Scientist: The target is the death-on-curing protein from Kineococcus: MIRPVRYLTVGDLVRFTAIFPDGPYDVRDAGLLALAAERPQLQVLGRDAYPDLPRKAAALLHSIVRTRPLVDGNERTALLAALAMLHLNGTGVAATSARAGLALTRDVAEGTLDDVPEIAARLTRLVERGVSD

The starting minibinder is: MSREERDERDAERRWEELGEVLGPRLSESFVVFLFLLAVFDEDEDDDEADERARRVVEAARERLRRRR

Co-folded model of the target and the binder:
Amino acid sequence: MIRPVRYLTVGDLVRFTAIFPDGPYDVRDAGLLALAAERPQLQVLGRDAYPDLPRKAAALLHSIVRTRPLVDGNERTALLAALAMLHLNGTGVAATSARAGLALTRDVAEGTLDDVPEIAARLTRLVERGVSD
Amino acid sequence: MSREERDERDAERRWEELGEVLGPRLSESFVVFLFLLAVFDEDEDDDEADERARRVVEAARERLRRRR
Repeated sequence: MIRPVRYLTVGDLVRFTAIFPDGPYDVRDAGLLALAAERPQLQVLGRDAYPDLPRKAAALLHSIVRTRPLVDGNERTALLAALAMLHLNGTGVAATSARAGLALTRDVAEGTLDDVPEIAARLTRLVERGVSD
Repeated sequence: MSREERDERDAERRWEELGEVLGPRLSESFVVFLFLLAVFDEDEDDDEADERARRVVEAARERLRRRR
């Protein structure tokens, strides 16, 4: 028996920007933010485009980092959103390193880590060991 | 206001905001991670930063419990 995945909304993402001391971050492009929020649940021909929770979280992170829907704080917000989605759906994050997580988002921003399956693998390693590649 | 008092207020605020999104699944370790993410300092030793973050978050959690 599989429980339905819980997804983050645009409102959740906006609320997350207020968590940081220099937040809340202004929304630069609400359409891009909405597309990022919807990406994890996209279906193609009746099948999930991102078939497991790590890939769904990776897709969310990738969209926010690459399309930059916020004026500032896209990397921190993307990381928080991805980890919050994993946590919301039952994945523990107890071994997560902030240093490693921010390095992951920087690699995505710079384009050296751009493949959703690879981002998903790195997120999985991050939450299991607190280390990223 | 001291840095410690500011940190505790920040942790309390984060706990409340995350609770609205994550509800009963909110864990102390996740809140500790968010504190570390918000105040990340590359020069600080990881173990010392983690220990400090846990103390700040625990103090914030204790204050929230006492309000009930």

Colleague: All structures and binding effects here are computed rather than measured, so they may be mistaken.

Scientist: What happens with lysine in place of the binder's Glu42 and proline in place of Asp46?

Colleague: They sit in a loop and helix 3, respectively, with unknown contacts because the starting design has no reliable pose. The variant ranks lower. Its placement is also uncertain, and neither substitution can be singled out.

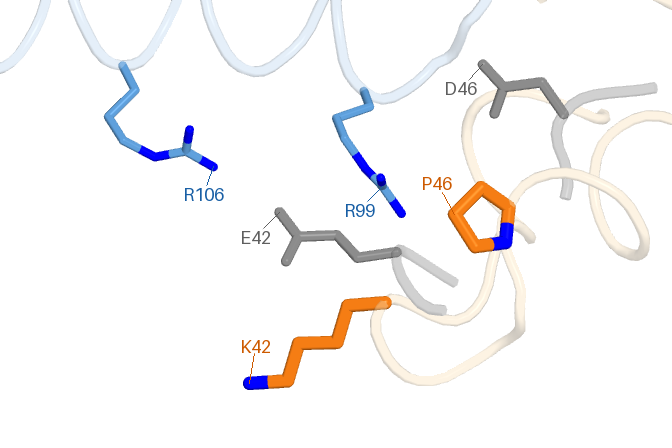
Lysine and proline in place of Glu42 and Asp46, with old side chains gray, new ones orange, and target Arg99 and Arg106 blue. These views use one predicted model apiece and draw its polar contacts as dashes; the text goes by what most predictions agree on, which may be fewer bonds.

Scientist: And valine in place of Phe30, in helix 2?

Colleague: The ring's partners are unclear at this stage. Valine is predicted to weaken binding, perhaps because it offers less nonpolar surface, though no dependable pose supports that.

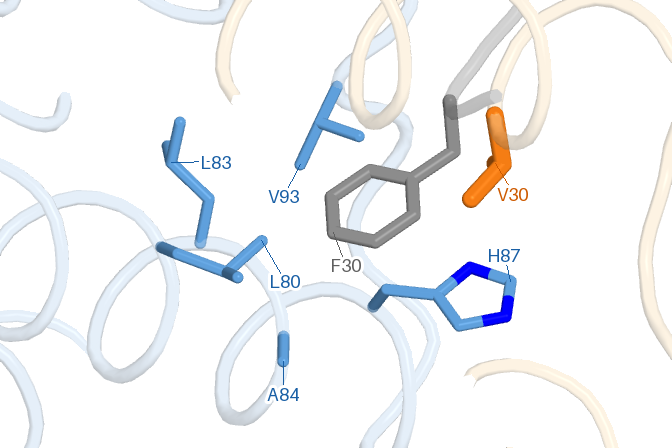
Valine in place of Phe30, with target Leu80, Leu83 and His87.

Scientist: Glutamate in place of Phe40?

Colleague: This loop residue's contacts are equally uncertain. The variant is a poorer predicted binder, still without a settled pose. A charge may be a poor replacement for a hydrophobic ring here.

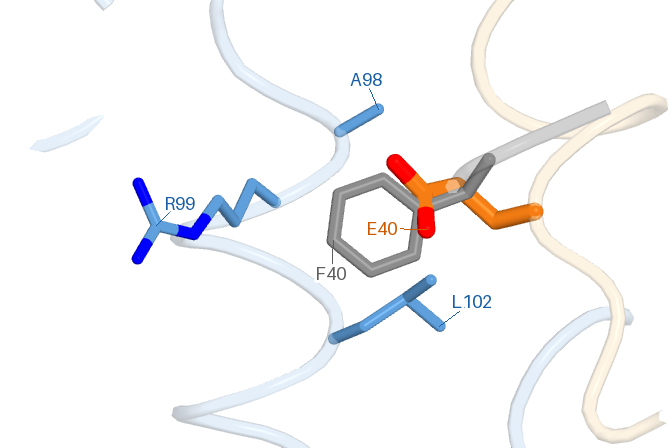
Glutamate in place of Phe40, with target Ala98, Arg99 and Leu102.

Scientist: Tyrosine in place of Asp41, in the same loop?

Colleague: Asp41 has no assignable partners. Tyrosine ranks lower, and the structure is too uncertain to say why.

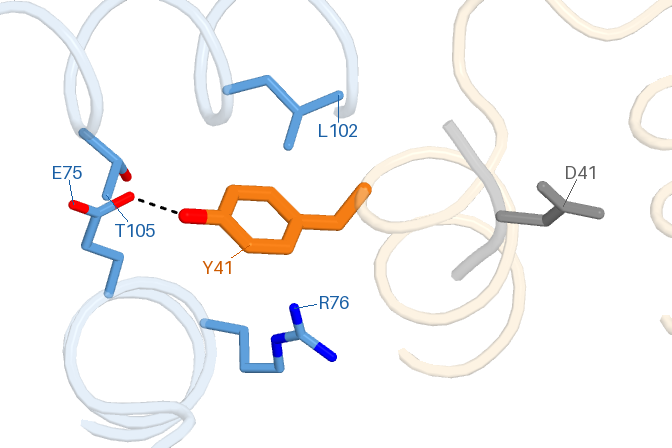
Tyrosine in place of Asp41, with the old binder overlaid on the new pose and target Arg76 and Leu102.

Scientist: Aspartate in place of Leu37, in helix 2?

Colleague: Again, the original contacts are unknown. Predicted binding weakens, so the start remains the working design. Losing a hydrophobic side chain could be responsible, but this pose is unreliable too.

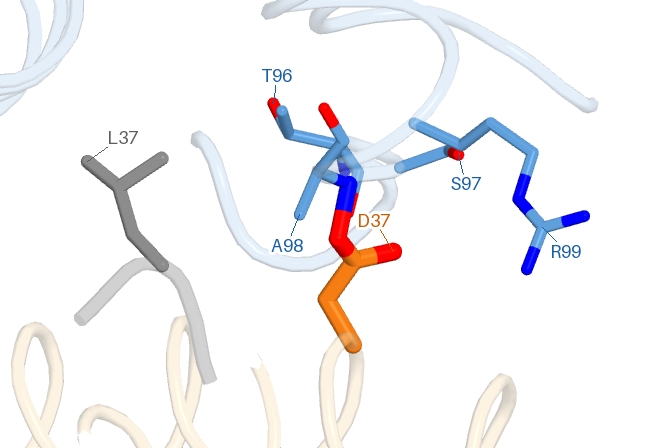
Aspartate in place of Leu37, with the old binder overlaid on the new pose and target Thr96 to Arg99.

Scientist: Threonine in place of Leu34?

Colleague: Leu34, also in helix 2, has no trustworthy contacts. This variant ranks far higher and becomes the working design. It adopts a confident pose, with Thr34 against target Ile19 and Leu80. The smaller side chain probably fits where leucine crowds the interface.

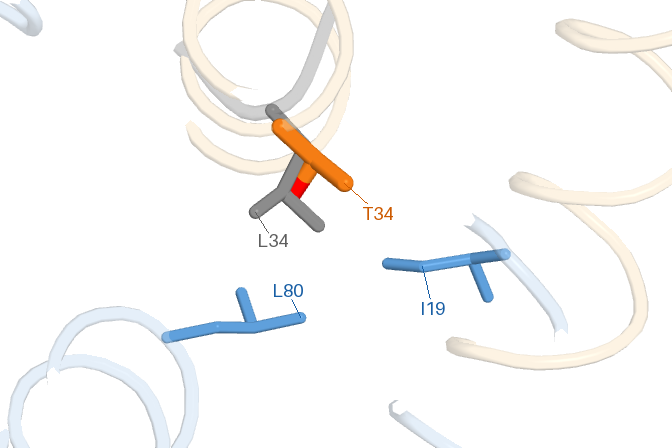
Threonine in place of Leu34, with target Ile19 and Leu80.

Scientist: What about alanine in place of Arg14, in helix 1?

Colleague: Arg14 rests on target Ile19 and hydrogen-bonds to its backbone. The variant is a much poorer predicted binder. Alanine only grazes Ile19, and among other shifts, binder Arg13 loses its hydrogen bond to the backbone of target Ala18. Those bonds may matter in this sequence context.

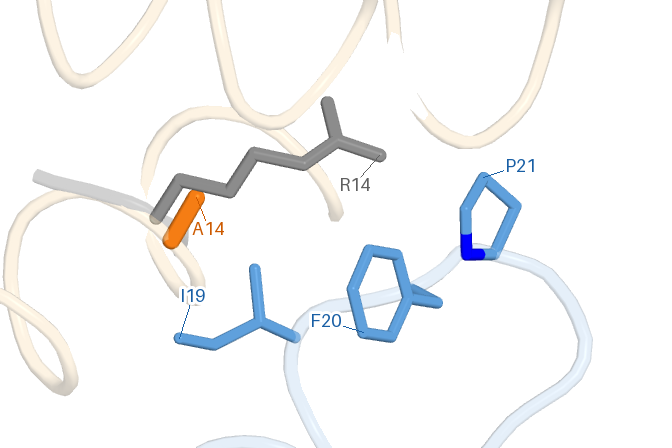
Alanine in place of Arg14, with target Ile19, Phe20 and Pro21.

Scientist: Threonine in place of Asp10, in the same helix?

Colleague: Asp10 just brushes target Pro21. The variant ranks lower. Threonine makes no lasting contact, but so small a difference hardly explains the result.

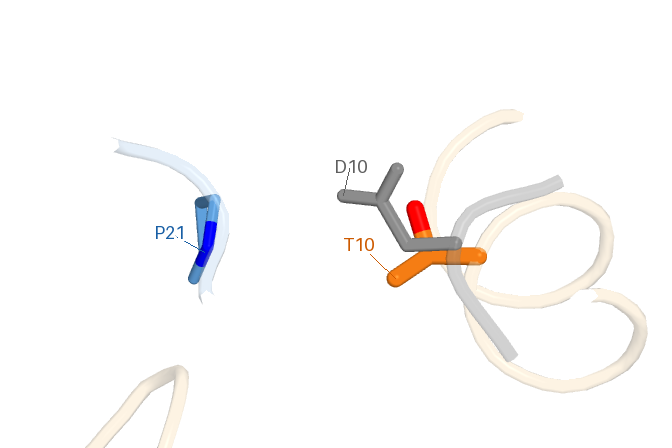
Threonine in place of Asp10, with target Pro21.

Scientist: Methionine in place of Glu44?

Colleague: This loop residue hydrogen-bonds through its backbone to target Arg99. Methionine is predicted to strengthen binding and is kept. The bond persists, and binder Glu42 gains a salt bridge to Arg99, while binder Leu37 leaves target Leu79. Removing a neighboring negative charge may help Glu42 pair up.

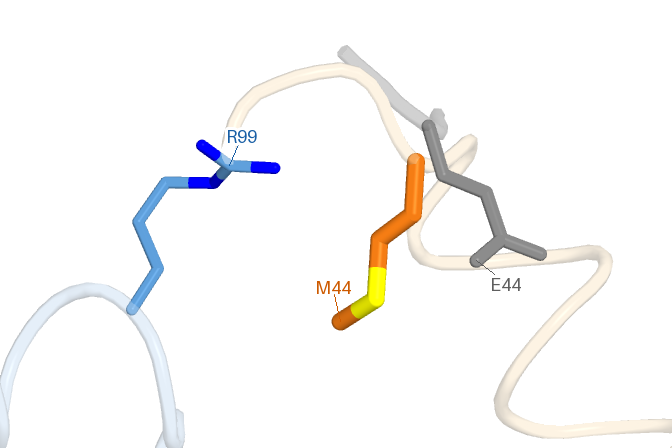
Methionine in place of Glu44, with target Arg99.

Scientist: Leucine in place of Phe30, together with tryptophan in place of Met44?

Colleague: Phe30 nestles among target Leu80, Leu83, Ala84, His87 and Val93, while Met44 has that backbone bond. The pair ranks far lower. Leu30 reaches only Leu80 and His87. Trp44 keeps the bond, but binder Glu42 loses its salt bridge. An underfilled hydrophobic patch would fit the earlier valine result, though tryptophan may share the blame.

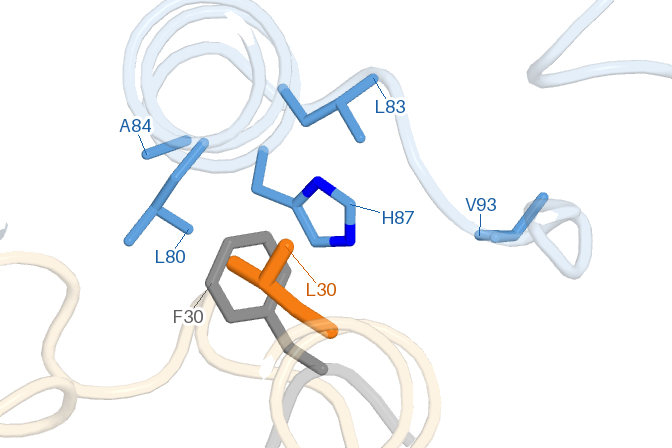
Leucine in place of Phe30, with target Leu80, Leu83, Ala84, His87 and Val93.

Scientist: Threonine in place of Asp10 again, now with Met44 present?

Colleague: Here Asp10 has no stable target partner. Predicted binding weakens sharply. Threonine has no partner either, so the contacts offer no explanation.

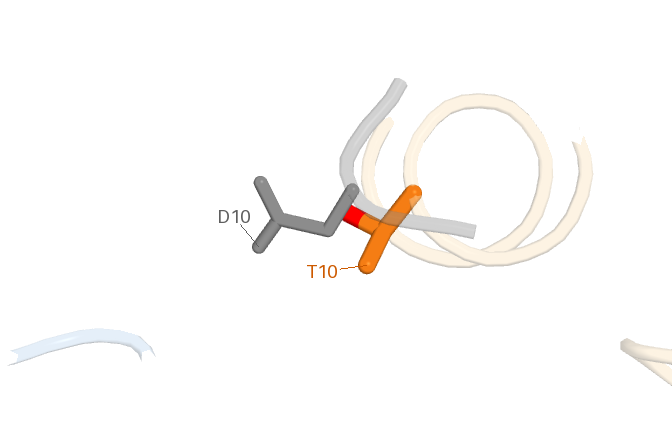
Threonine in place of Asp10, with no target residue near enough to show.

Scientist: Phenylalanine in place of Leu37?

Colleague: Leu37 lies against target Phe20, Leu80 and Leu102, and its backbone hydrogen-bonds to Arg76. The variant is a far poorer predicted binder. The ring meets target Phe20, Arg76, Leu79 and Leu102, but the backbone bond and binder Glu42's salt bridge disappear. Its bulk may disturb the surrounding fit.

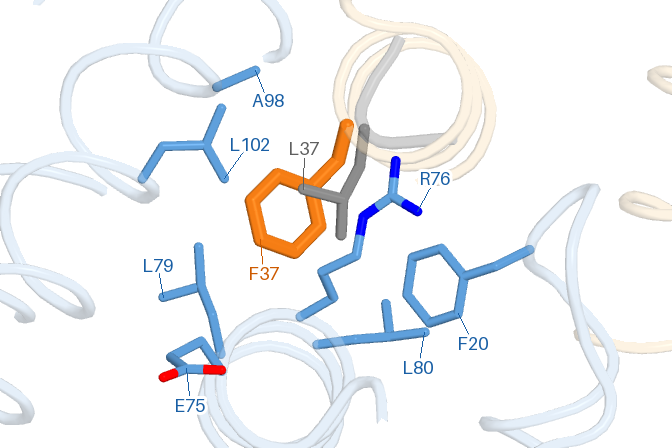
Phenylalanine in place of Leu37, with target Phe20, Arg76, Leu79 and Leu102.

Scientist: Threonine in place of Asp10, combined with alanine in place of Arg14?

Colleague: Asp10 still lacks a steady partner, and Arg14 touches and hydrogen-bonds to target Ile19. Together the substitutions rank higher, and both join the working design. Each skims Ile19, and Thr10 also skims target Pro21. Binder Thr34 gains contact with target Leu80, and binder Ala38 shifts from Pro21 to target Phe20.

The pair may let helix 2 settle differently, though the contacts don't fully explain why each fares worse alone. Alanine's solo result also comes from a design without Met44.

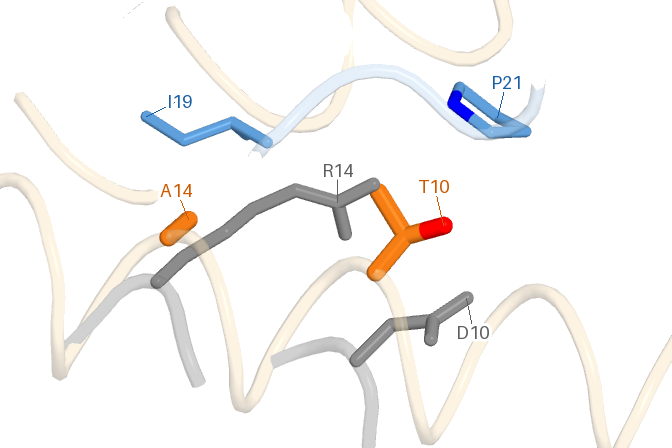
Threonine and alanine in place of Asp10 and Arg14, with target Ile19 and Pro21.

Scientist: Alanine in place of Leu36, in helix 2?

Colleague: Leu36 makes only glancing contact with target Ala98. The ranking is about the same, so leucine stays. Alanine touches just as lightly, suggesting that the longer side chain adds little.

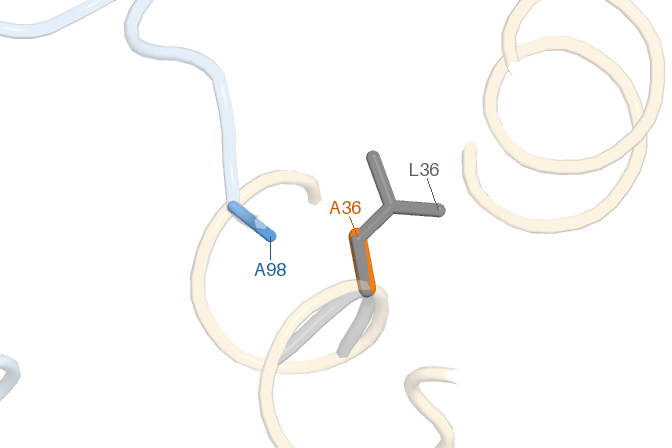
Alanine in place of Leu36, with target Ala98.

Scientist: Isoleucine in place of Leu37?

Colleague: Leu37 now contacts target Phe20, Arg76, Leu79, Leu80 and Leu102. Predicted binding hardly changes, and leucine is retained. Isoleucine keeps only Arg76 and Leu79, while binder Asp46 gains packing against target Arg99. Similar size and hydrophobicity may matter more than the exact contacts.

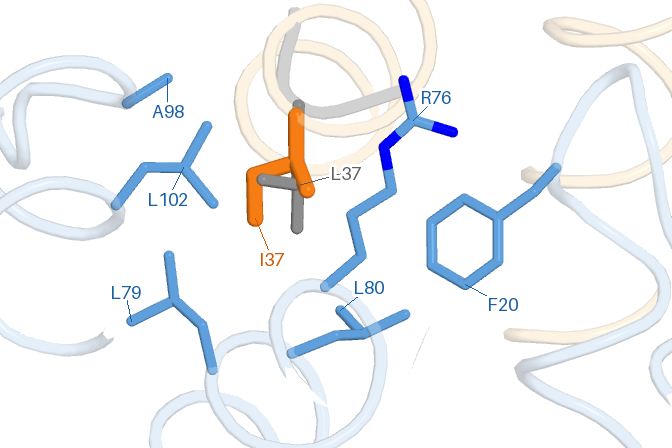
Isoleucine in place of Leu37, with target Phe20, Arg76, Leu79 and Leu102.

Scientist: Glutamate in place of both Asp7 and Met44?

Colleague: Asp7, in helix 1, has no persistent contact, and Met44's backbone bonds to target Arg99. The variant ranks about level and isn't carried forward. Glu7 stays free, Glu44 keeps the bond, and binder Glu17 gains packing on target Arg15. Methionine thus seems dispensable here, unless Glu7 offsets its loss.

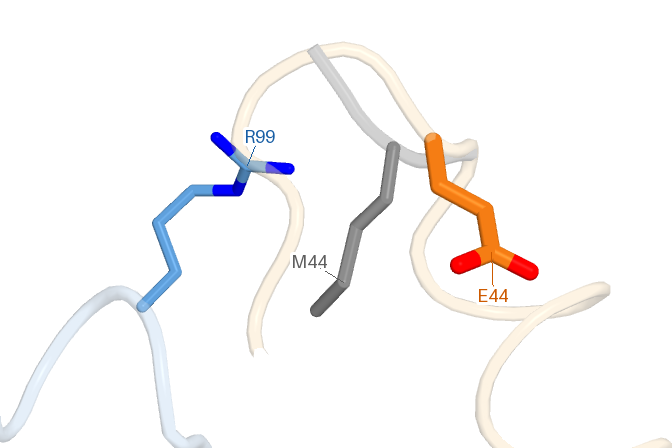
Glutamate in place of Met44, with target Arg99.

Scientist: Asparagine in place of Glu17, plus lysine in place of Leu37?

Colleague: Glu17, in helix 1, forms a salt bridge with target Arg15 and touches Ile19, while Leu37 occupies its largely hydrophobic site. The pair is predicted to weaken binding greatly. Asn17 touches both partners and hydrogen-bonds to Arg15. Lys37 retains only target Arg76 and Leu102. Binder Phe40 loses target Arg99 and Leu102, and binder Asp46 loses its salt bridge to Arg99.

A positive charge among leucines and near an arginine is a plausible cause, but the two effects aren't separated.

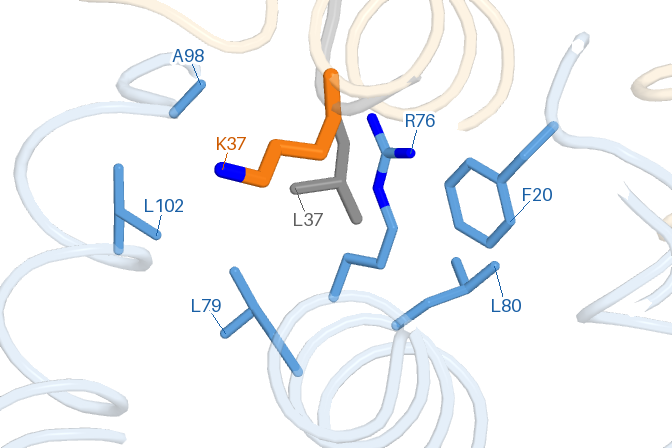
Lysine in place of Leu37, with target Phe20, Arg76, Leu80 and Leu102.

Scientist: Glutamine in place of Glu17?

Colleague: Glu17 has the same salt bridge to target Arg15 and contact with Ile19. The ranking is essentially unchanged, so glutamate stays. Glutamine lies against both and hydrogen-bonds to Arg15, which suggests a neutral polar partner suffices.

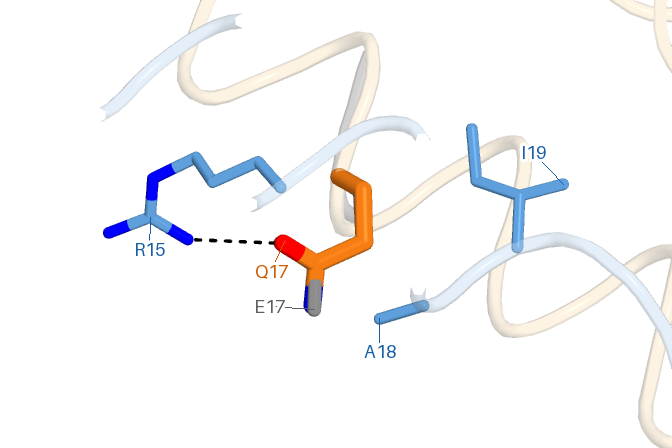
Glutamine in place of Glu17, with target Arg15, Ala18 and Ile19.

Scientist: Which design comes out best overall?

Colleague: The working design with Thr10, Ala14, Thr34 and Met44, which ranks far higher than the start and has a confidently predicted interface: MSREERDERTAERAWEELGEVLGPRLSESFVVFTFLLAVFDEDMDDDEADERARRVVEAARERLRRRR

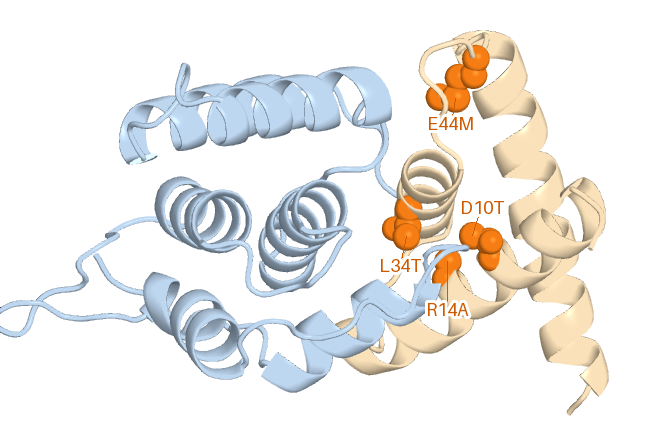
The final complex, with the target pale blue, the binder pale orange, and side chains that differ from the start as orange spheres.

Scientist: So what does this target want from a binder?

Colleague: The predictions favor a closely fitted, mostly hydrophobic face on helix 2. That means phenylalanine at binder position 30 against the patch around target Leu83 and His87, compact threonine at 34, and leucine or isoleucine at 37. Binder Phe33 extends this face onto target Leu79 and Leu83, though no variant tests it.

On helix 1, binder Leu18, Val21 and Leu22 add nonpolar packing, also untested, while glutamate or glutamine at 17 suits target Arg15. In the binder's loop, Phe40 covers target Arg99 and Leu102. Binder Glu42 and Asp46 supply negative charge to Arg99, which also bonds to the backbone at binder position 44, and Glu42 pairs with target Arg106 too.

The predictions disfavor smaller side chains at binder position 30, leucine at 34, charge or an aromatic ring at 37, and glutamate at 40. Thr10 and Ala14 are favored as a pair, with no support for introducing either alone.